Biochemist: What surface does this 67-residue minibinder cover on its target, a thioesterase domain-containing protein from Candidatus Giovannonibacteria?

Target: MIEVIDMKKEKSFQDYFPGNGCAGCGPANKTAHGHRIKTRWGSKPALETICEWKPALHPACRAGRPGTLHGGCAISLMDCNSIWTAIAARYEFEGRPFGSKPIIYYVTAGLKEPCKFIRPLPLDADHLTILSKVMEMHEKSGTCVLYSEIVVKGIKYAETGVIAVRVKPDKKENWGWIHPTQKK

Starting binder: SRLERILERIAPKIEDPEIQAKFREIIRQIEQAENEKEERFYLKRAENYLKRNNKPLYREFMALLRQ

The predicted pose of the binder on its target:
């Protein structure tokens, strides 16, 4: 299926890092548990992002409650979309082309209020929309406070604040984001 | 505003048309910012972009901002 929508969209942030194996965001995680979100700029470039995500493609994300997305999967969507918003916003803040070296890495340091499951997320939705916004970014450290929400047909279903911190991989670390390192 | 006048004075001095176009896009983001935090974010983006691409002009820009 050639999915007309995908053919007309710009490259997602994750597509610049094809070796990333993250469960929430990694293009290389082809397991049943890989969410493979695709994050793009939304209505305010450099600050706001959007990801459309189809629950039907991810049957492993079901909750015990029938027809409902697992709460941990919902958190994973907002967490990873927030992290990629922080990464992309930091590239913009520094005036650097996205994906240019040295690569900007972020990790989640915490979730913060508001952090709510407002309505049960429906597995039969055509798609969920994850929206993230940079609320604050520390000029020196890059520490970032974000707000993310999941919306279905214009209605908010879940939300969380996210604290993202910039990290510099150790010389011995290879995150494998560009080209996964072959392991024995 | 004073910031807007400084930015419009600086932008035409950027000789590379691709760099000037990007800088003018950042100016539009500054002008359209909804609050001080967004404005400061985009202003820092403009400063850093100029620093990376035209350091002498960046120094002129920073000097004007400090006056």

Structural biologist: Mainly through its third helix, it covers a hydrophobic patch formed by target Ala46, Leu47, Ala89 and Phe93. Around that lie the target's charged Lys44, Lys133, Arg96, Glu92, Glu136 and Glu139. All structures and outcomes here are computed, not measured.

Biochemist: What does F61L do?

Structural biologist: It is predicted to leave stability about the same, so the starting design stays. Neither phenylalanine nor leucine at this site in the binder's fourth helix keeps contact with the target.

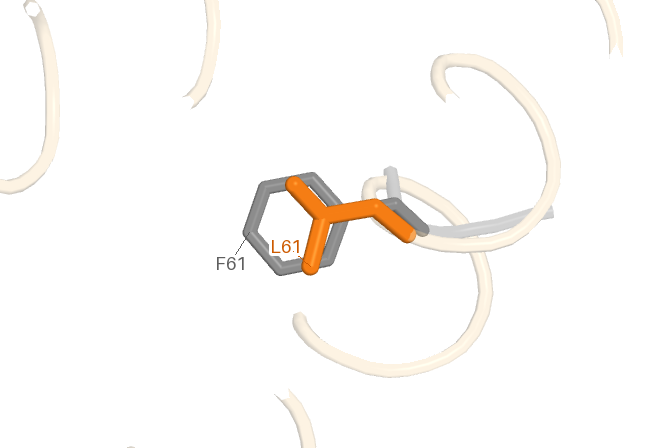
F61L, with the old side chain gray and the new orange; target residues, blue in close-ups, are too distant to appear. Throughout, dashed lines are the polar contacts of just the one model drawn; the text counts only contacts that most of the models share.

Biochemist: And E34V+Y42L+N48L?

Structural biologist: This candidate is predicted to destabilize the complex. Beforehand, binder Glu34 forms a salt bridge with target Lys44, while binder Tyr42 and Asn48 hydrogen-bond to the target backbone at Pro45 and Phe93. Aliphatic side chains cannot make those bonds, a plausible cost, though the new pose is uncertain.

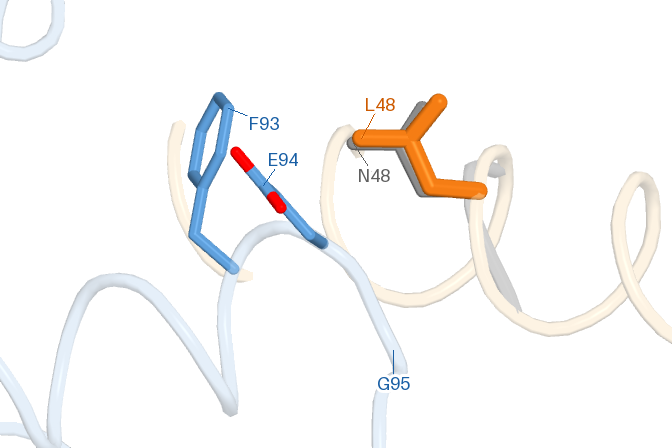
N48L, overlaid on the earlier pose, beside target Phe93, Glu94 and Gly95.

Biochemist: What about the aromatics in R40Y+Y42W?

Structural biologist: They are predicted to destabilize the complex. Binder Arg40 only grazes target Glu139, whereas Tyr42 rests on target Leu47 besides making its hydrogen bond. Tryptophan may fit poorly there, but no reliable pose shows it.

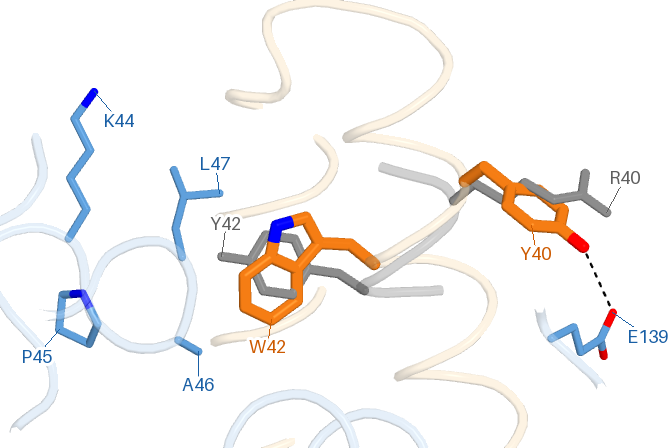
Y42W and R40Y with target Pro45, Leu47 and Glu139.

Biochemist: How does R52I fare?

Structural biologist: Predicted stability hardly changes, and the mutation is not kept. Binder Arg52 lies against target Arg96 despite their like charges. Isoleucine might lose packing while relieving repulsion, although its placement is unsure.

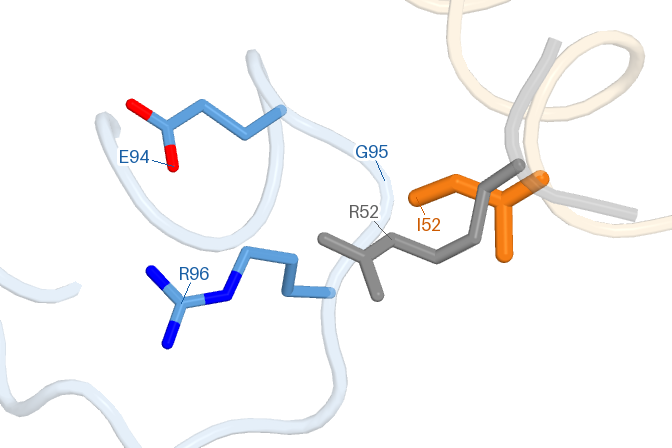
R52I near target Glu94, Gly95 and Arg96.

Biochemist: And K37I+K44R+R52D?

Structural biologist: The combination is expected to destabilize the complex. It replaces binder Lys37 and Lys44, which pair with target Glu136 and Glu139, and reverses the charge facing target Arg96. Without a dependable pose, the cause stays open.

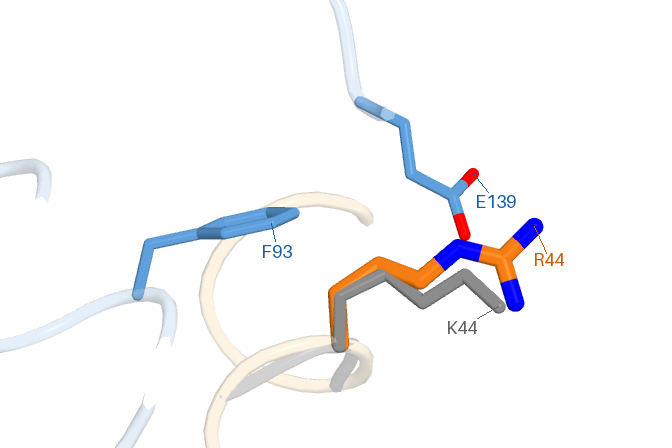
Binder K44R, overlaid on the earlier pose, with target Phe93 and Glu139.

Biochemist: What happens with L3Y+R45A?

Structural biologist: It is predicted to stabilize the complex greatly and becomes the best design so far. Binder position 3, in the first helix, has no lasting target contact either way. Binder Arg45 makes a salt bridge and a backbone hydrogen bond with target Glu92; alanine gives up both and keeps only the packing against target Phe93. Elsewhere, binder Lys37 gains packing on target Glu136, and binder Gln29 loses its hydrogen bond to target Pro45. A small side chain may let the helix seat better, though the mutations are not tested separately.

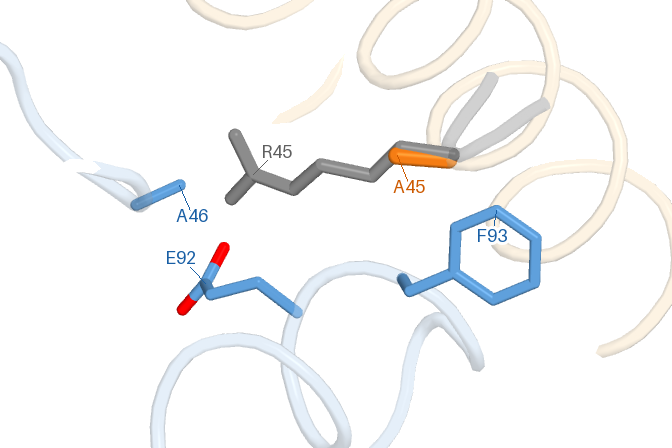
R45A with target Ala46, Glu92 and Phe93.

Biochemist: Building on that design, what about E34R+R40H+F41L?

Structural biologist: This is predicted to destabilize the complex strongly, with no trustworthy pose. In the best design so far, binder Phe41 nestles among target Leu47, Ala89, Phe93 and Met137, while binder Glu34 and Arg40 pair with target Lys44 and Glu139. The candidate probably weakens both the hydrophobic center and its charged rim.

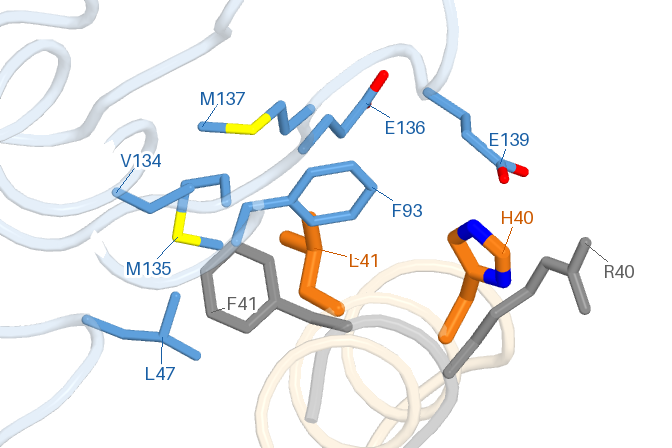
F41L and R40H with target Leu47, Phe93, Met137 and Glu139.

Biochemist: And E34S+F41I+R52E?

Structural biologist: Again the prediction is a greatly destabilized complex, of uncertain geometry. Serine lacks the charge to pair with target Lys44, and branched isoleucine may not fill the ring's space. Any attraction between the new glutamate and target Arg96 apparently fails to compensate.

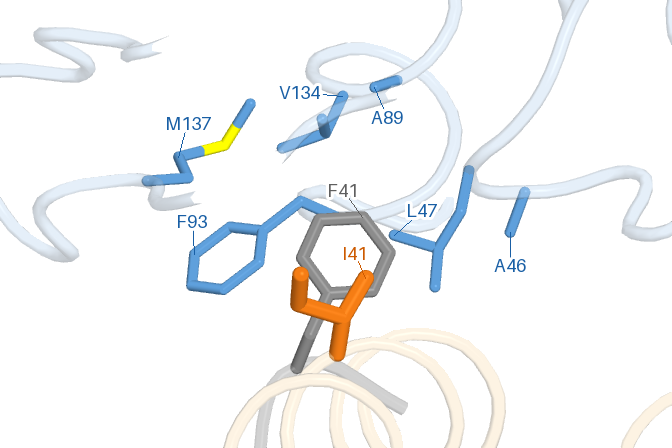
F41I among target Leu47, Ala89, Phe93 and Met137.

Biochemist: What comes of E25K+Y42R+A45G?

Structural biologist: It is predicted to destabilize the complex. Binder Glu25 skims target Pro45, while lysine makes no steady contact. Binder Arg42 keeps the backbone hydrogen bond but loses the packing on target Leu47, and Gly45 only brushes target Phe93. The salt bridge from binder Glu38 to target Lys133 also goes. Thinner hydrophobic packing may explain part of the loss.

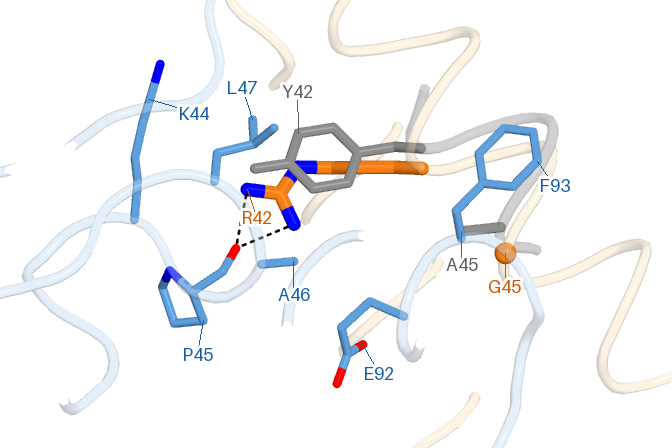
Y42R and A45G with target Pro45, Leu47, Glu92 and Phe93.

Biochemist: And E39Q+K44R+A45R?

Structural biologist: That candidate is predicted to destabilize the complex severely. Binder position 39 stays off the target. Binder Arg44 and Arg45 gain salt bridges to target Glu139 and Glu92, but binder Arg40 loses its bridge, and position 45 no longer packs against target Phe93. Since binder Tyr3 remains, this suggests, without isolating it, that Ala45 matters.

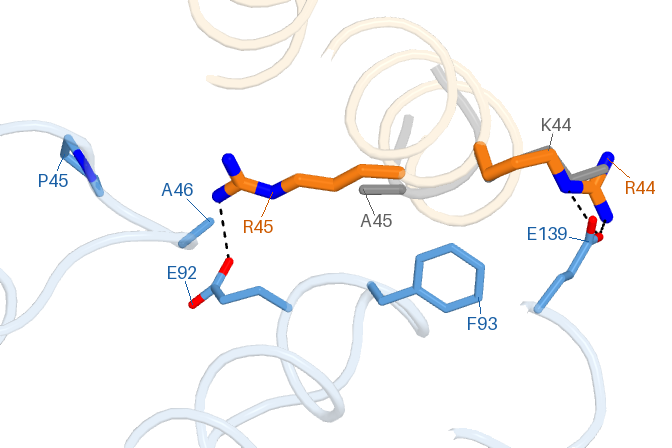
Binder A45R and K44R with target Ala46, Glu92, Phe93 and Glu139.

Biochemist: What does A45L do alone?

Structural biologist: It is predicted to destabilize the complex greatly. Leucine cannot be placed with confidence, but I infer that the space against target Phe93 suits a methyl group and little more, even when the extra bulk is hydrophobic.

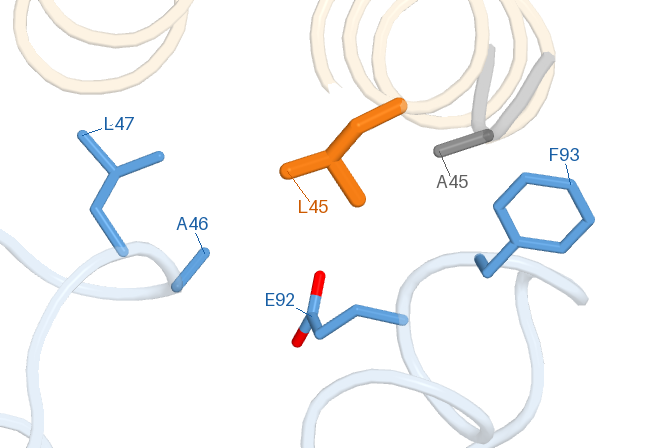
A45L beside target Ala46, Leu47, Glu92 and Phe93.

Biochemist: And R52D alone?

Structural biologist: A large destabilization is predicted, with an unreliable pose. Charge alone would favor aspartate near target Arg96, so the contacts do not readily explain this. Perhaps a short, charged side chain cannot replace arginine's packing on target Gly95 and Arg96, whereas isoleucine, in the starting design, partly can.

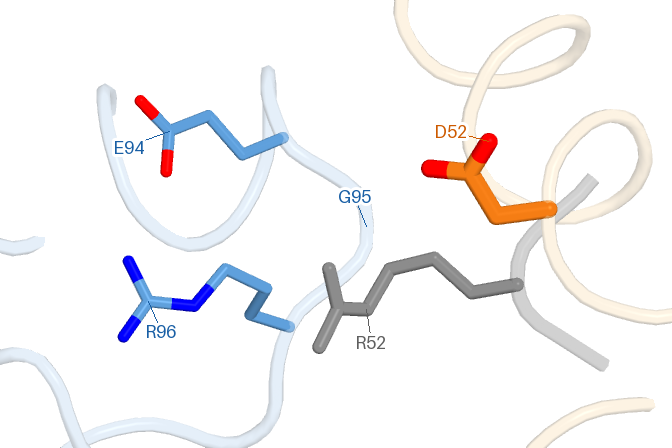
R52D near target Glu94, Gly95 and Arg96.

Biochemist: How about F41L+R52I?

Structural biologist: Together they are predicted to destabilize the complex sharply, leaving the pose in doubt. Because R52I is roughly neutral in the starting design, suspicion falls on losing the binder's Phe41 ring from the hydrophobic patch, though the backgrounds differ.

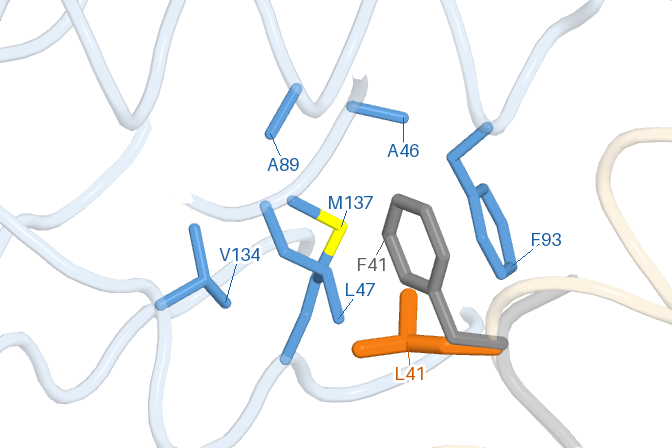
F41L among target Leu47, Ala89, Phe93 and Met137.

Biochemist: What about K22R+E34Q?

Structural biologist: The pair is predicted to destabilize the complex. Binder Arg22 preserves lysine's salt bridge to target Glu92 and adds packing, but neutral Gln34 scarcely reaches target Lys44. That lost charge pair seems the likelier cost.

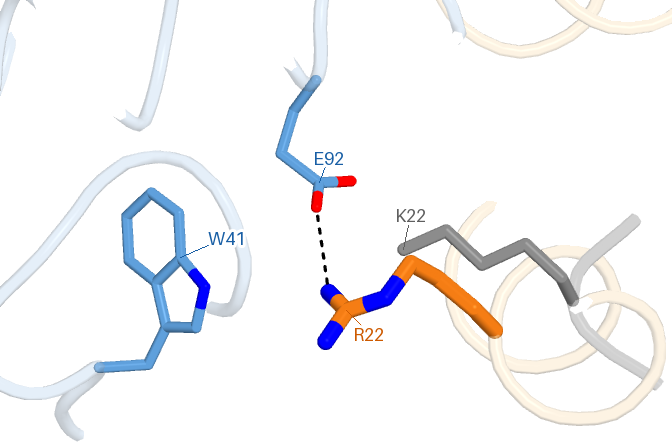
K22R with target Trp41 and Glu92.

Biochemist: And E25Q?

Structural biologist: It is predicted to stabilize the complex, and joins the best design so far. Like glutamate, glutamine in the binder's second helix only grazes target Pro45, but nearby binder Gln29 regains its hydrogen bond to that proline's backbone. The benefit may therefore be indirect.

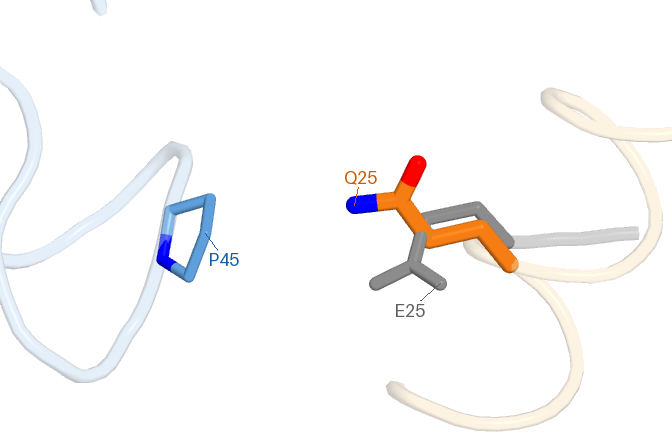
E25Q beside target Pro45.

Biochemist: What does Q25E+F41V+Y49G do?

Structural biologist: It is expected to destabilize the complex greatly. It undoes E25Q, shrinks the binder's central Phe41 and removes the Tyr49 ring that covers target Gly95. Each could contribute, and the resulting pose is unclear.

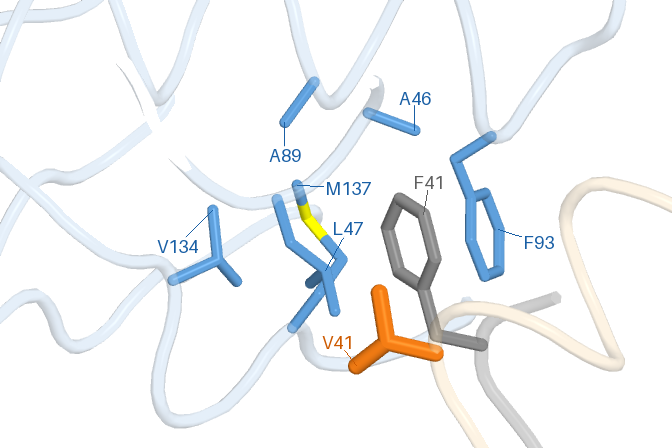
F41V among target Leu47, Ala89, Phe93 and Met137.

Biochemist: And P12A+E31A+Y42H?

Structural biologist: This candidate is predicted to stabilize the complex, and all three mutations are kept. Binder positions 12 and 31 have no persistent target contact, though alanine may favor their helices, especially in place of proline. Binder His42 still rests on target Leu47 but drops the hydrogen bond to Pro45. Binder Glu34 gains a salt bridge to target Lys133, while Phe41 leaves target Ala46. No single mutation can take the credit.

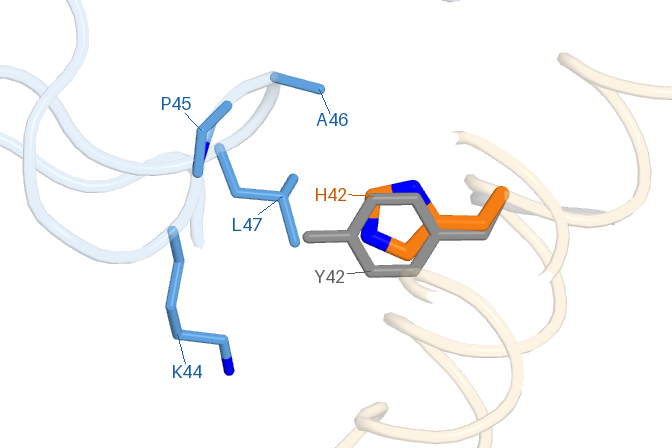
Y42H with target Lys44, Pro45, Ala46 and Leu47.

Biochemist: Which design is best overall?

Structural biologist: The one carrying L3Y+P12A+E25Q+E31A+Y42H+R45A. It is predicted to form a far more stable complex than the starting design, and its interface is modelled with confidence.

Final binder: SRYERILERIAAKIEDPEIQAKFRQIIRQIAQAENEKEERFHLKAAENYLKRNNKPLYREFMALLRQ

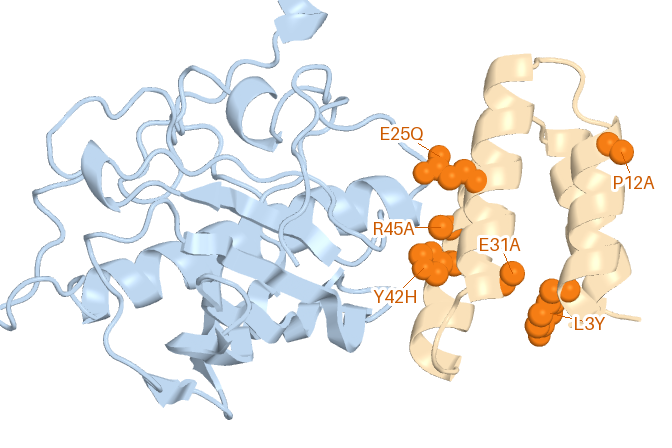
The final complex, with the target pale blue, the binder pale orange and the changed side chains as orange spheres.

Biochemist: So what does this target want from a binder?

Structural biologist: The predictions favor a helix fitted closely to the hydrophobic patch: binder Phe41 at the center, a modest ring such as histidine or tyrosine at 42 against target Leu47, and alanine at 45 against target Phe93. Binder Asn48 and Tyr49 extend the contact along target Phe93 to Gly95.

Around the rim, they favor acidic binder residues at 34 and 38 facing target Lys44 and Lys133, and basic ones at 22, 37 and 40 facing target Glu92, Glu136 and Glu139. Glutamine is preferred to glutamate at binder position 25. They disfavor bulk at 45 and aspartate at 52. Candidates that put an aliphatic residue at 41 or remove the acid at 34 also fare worse, although those changes always come with other mutations.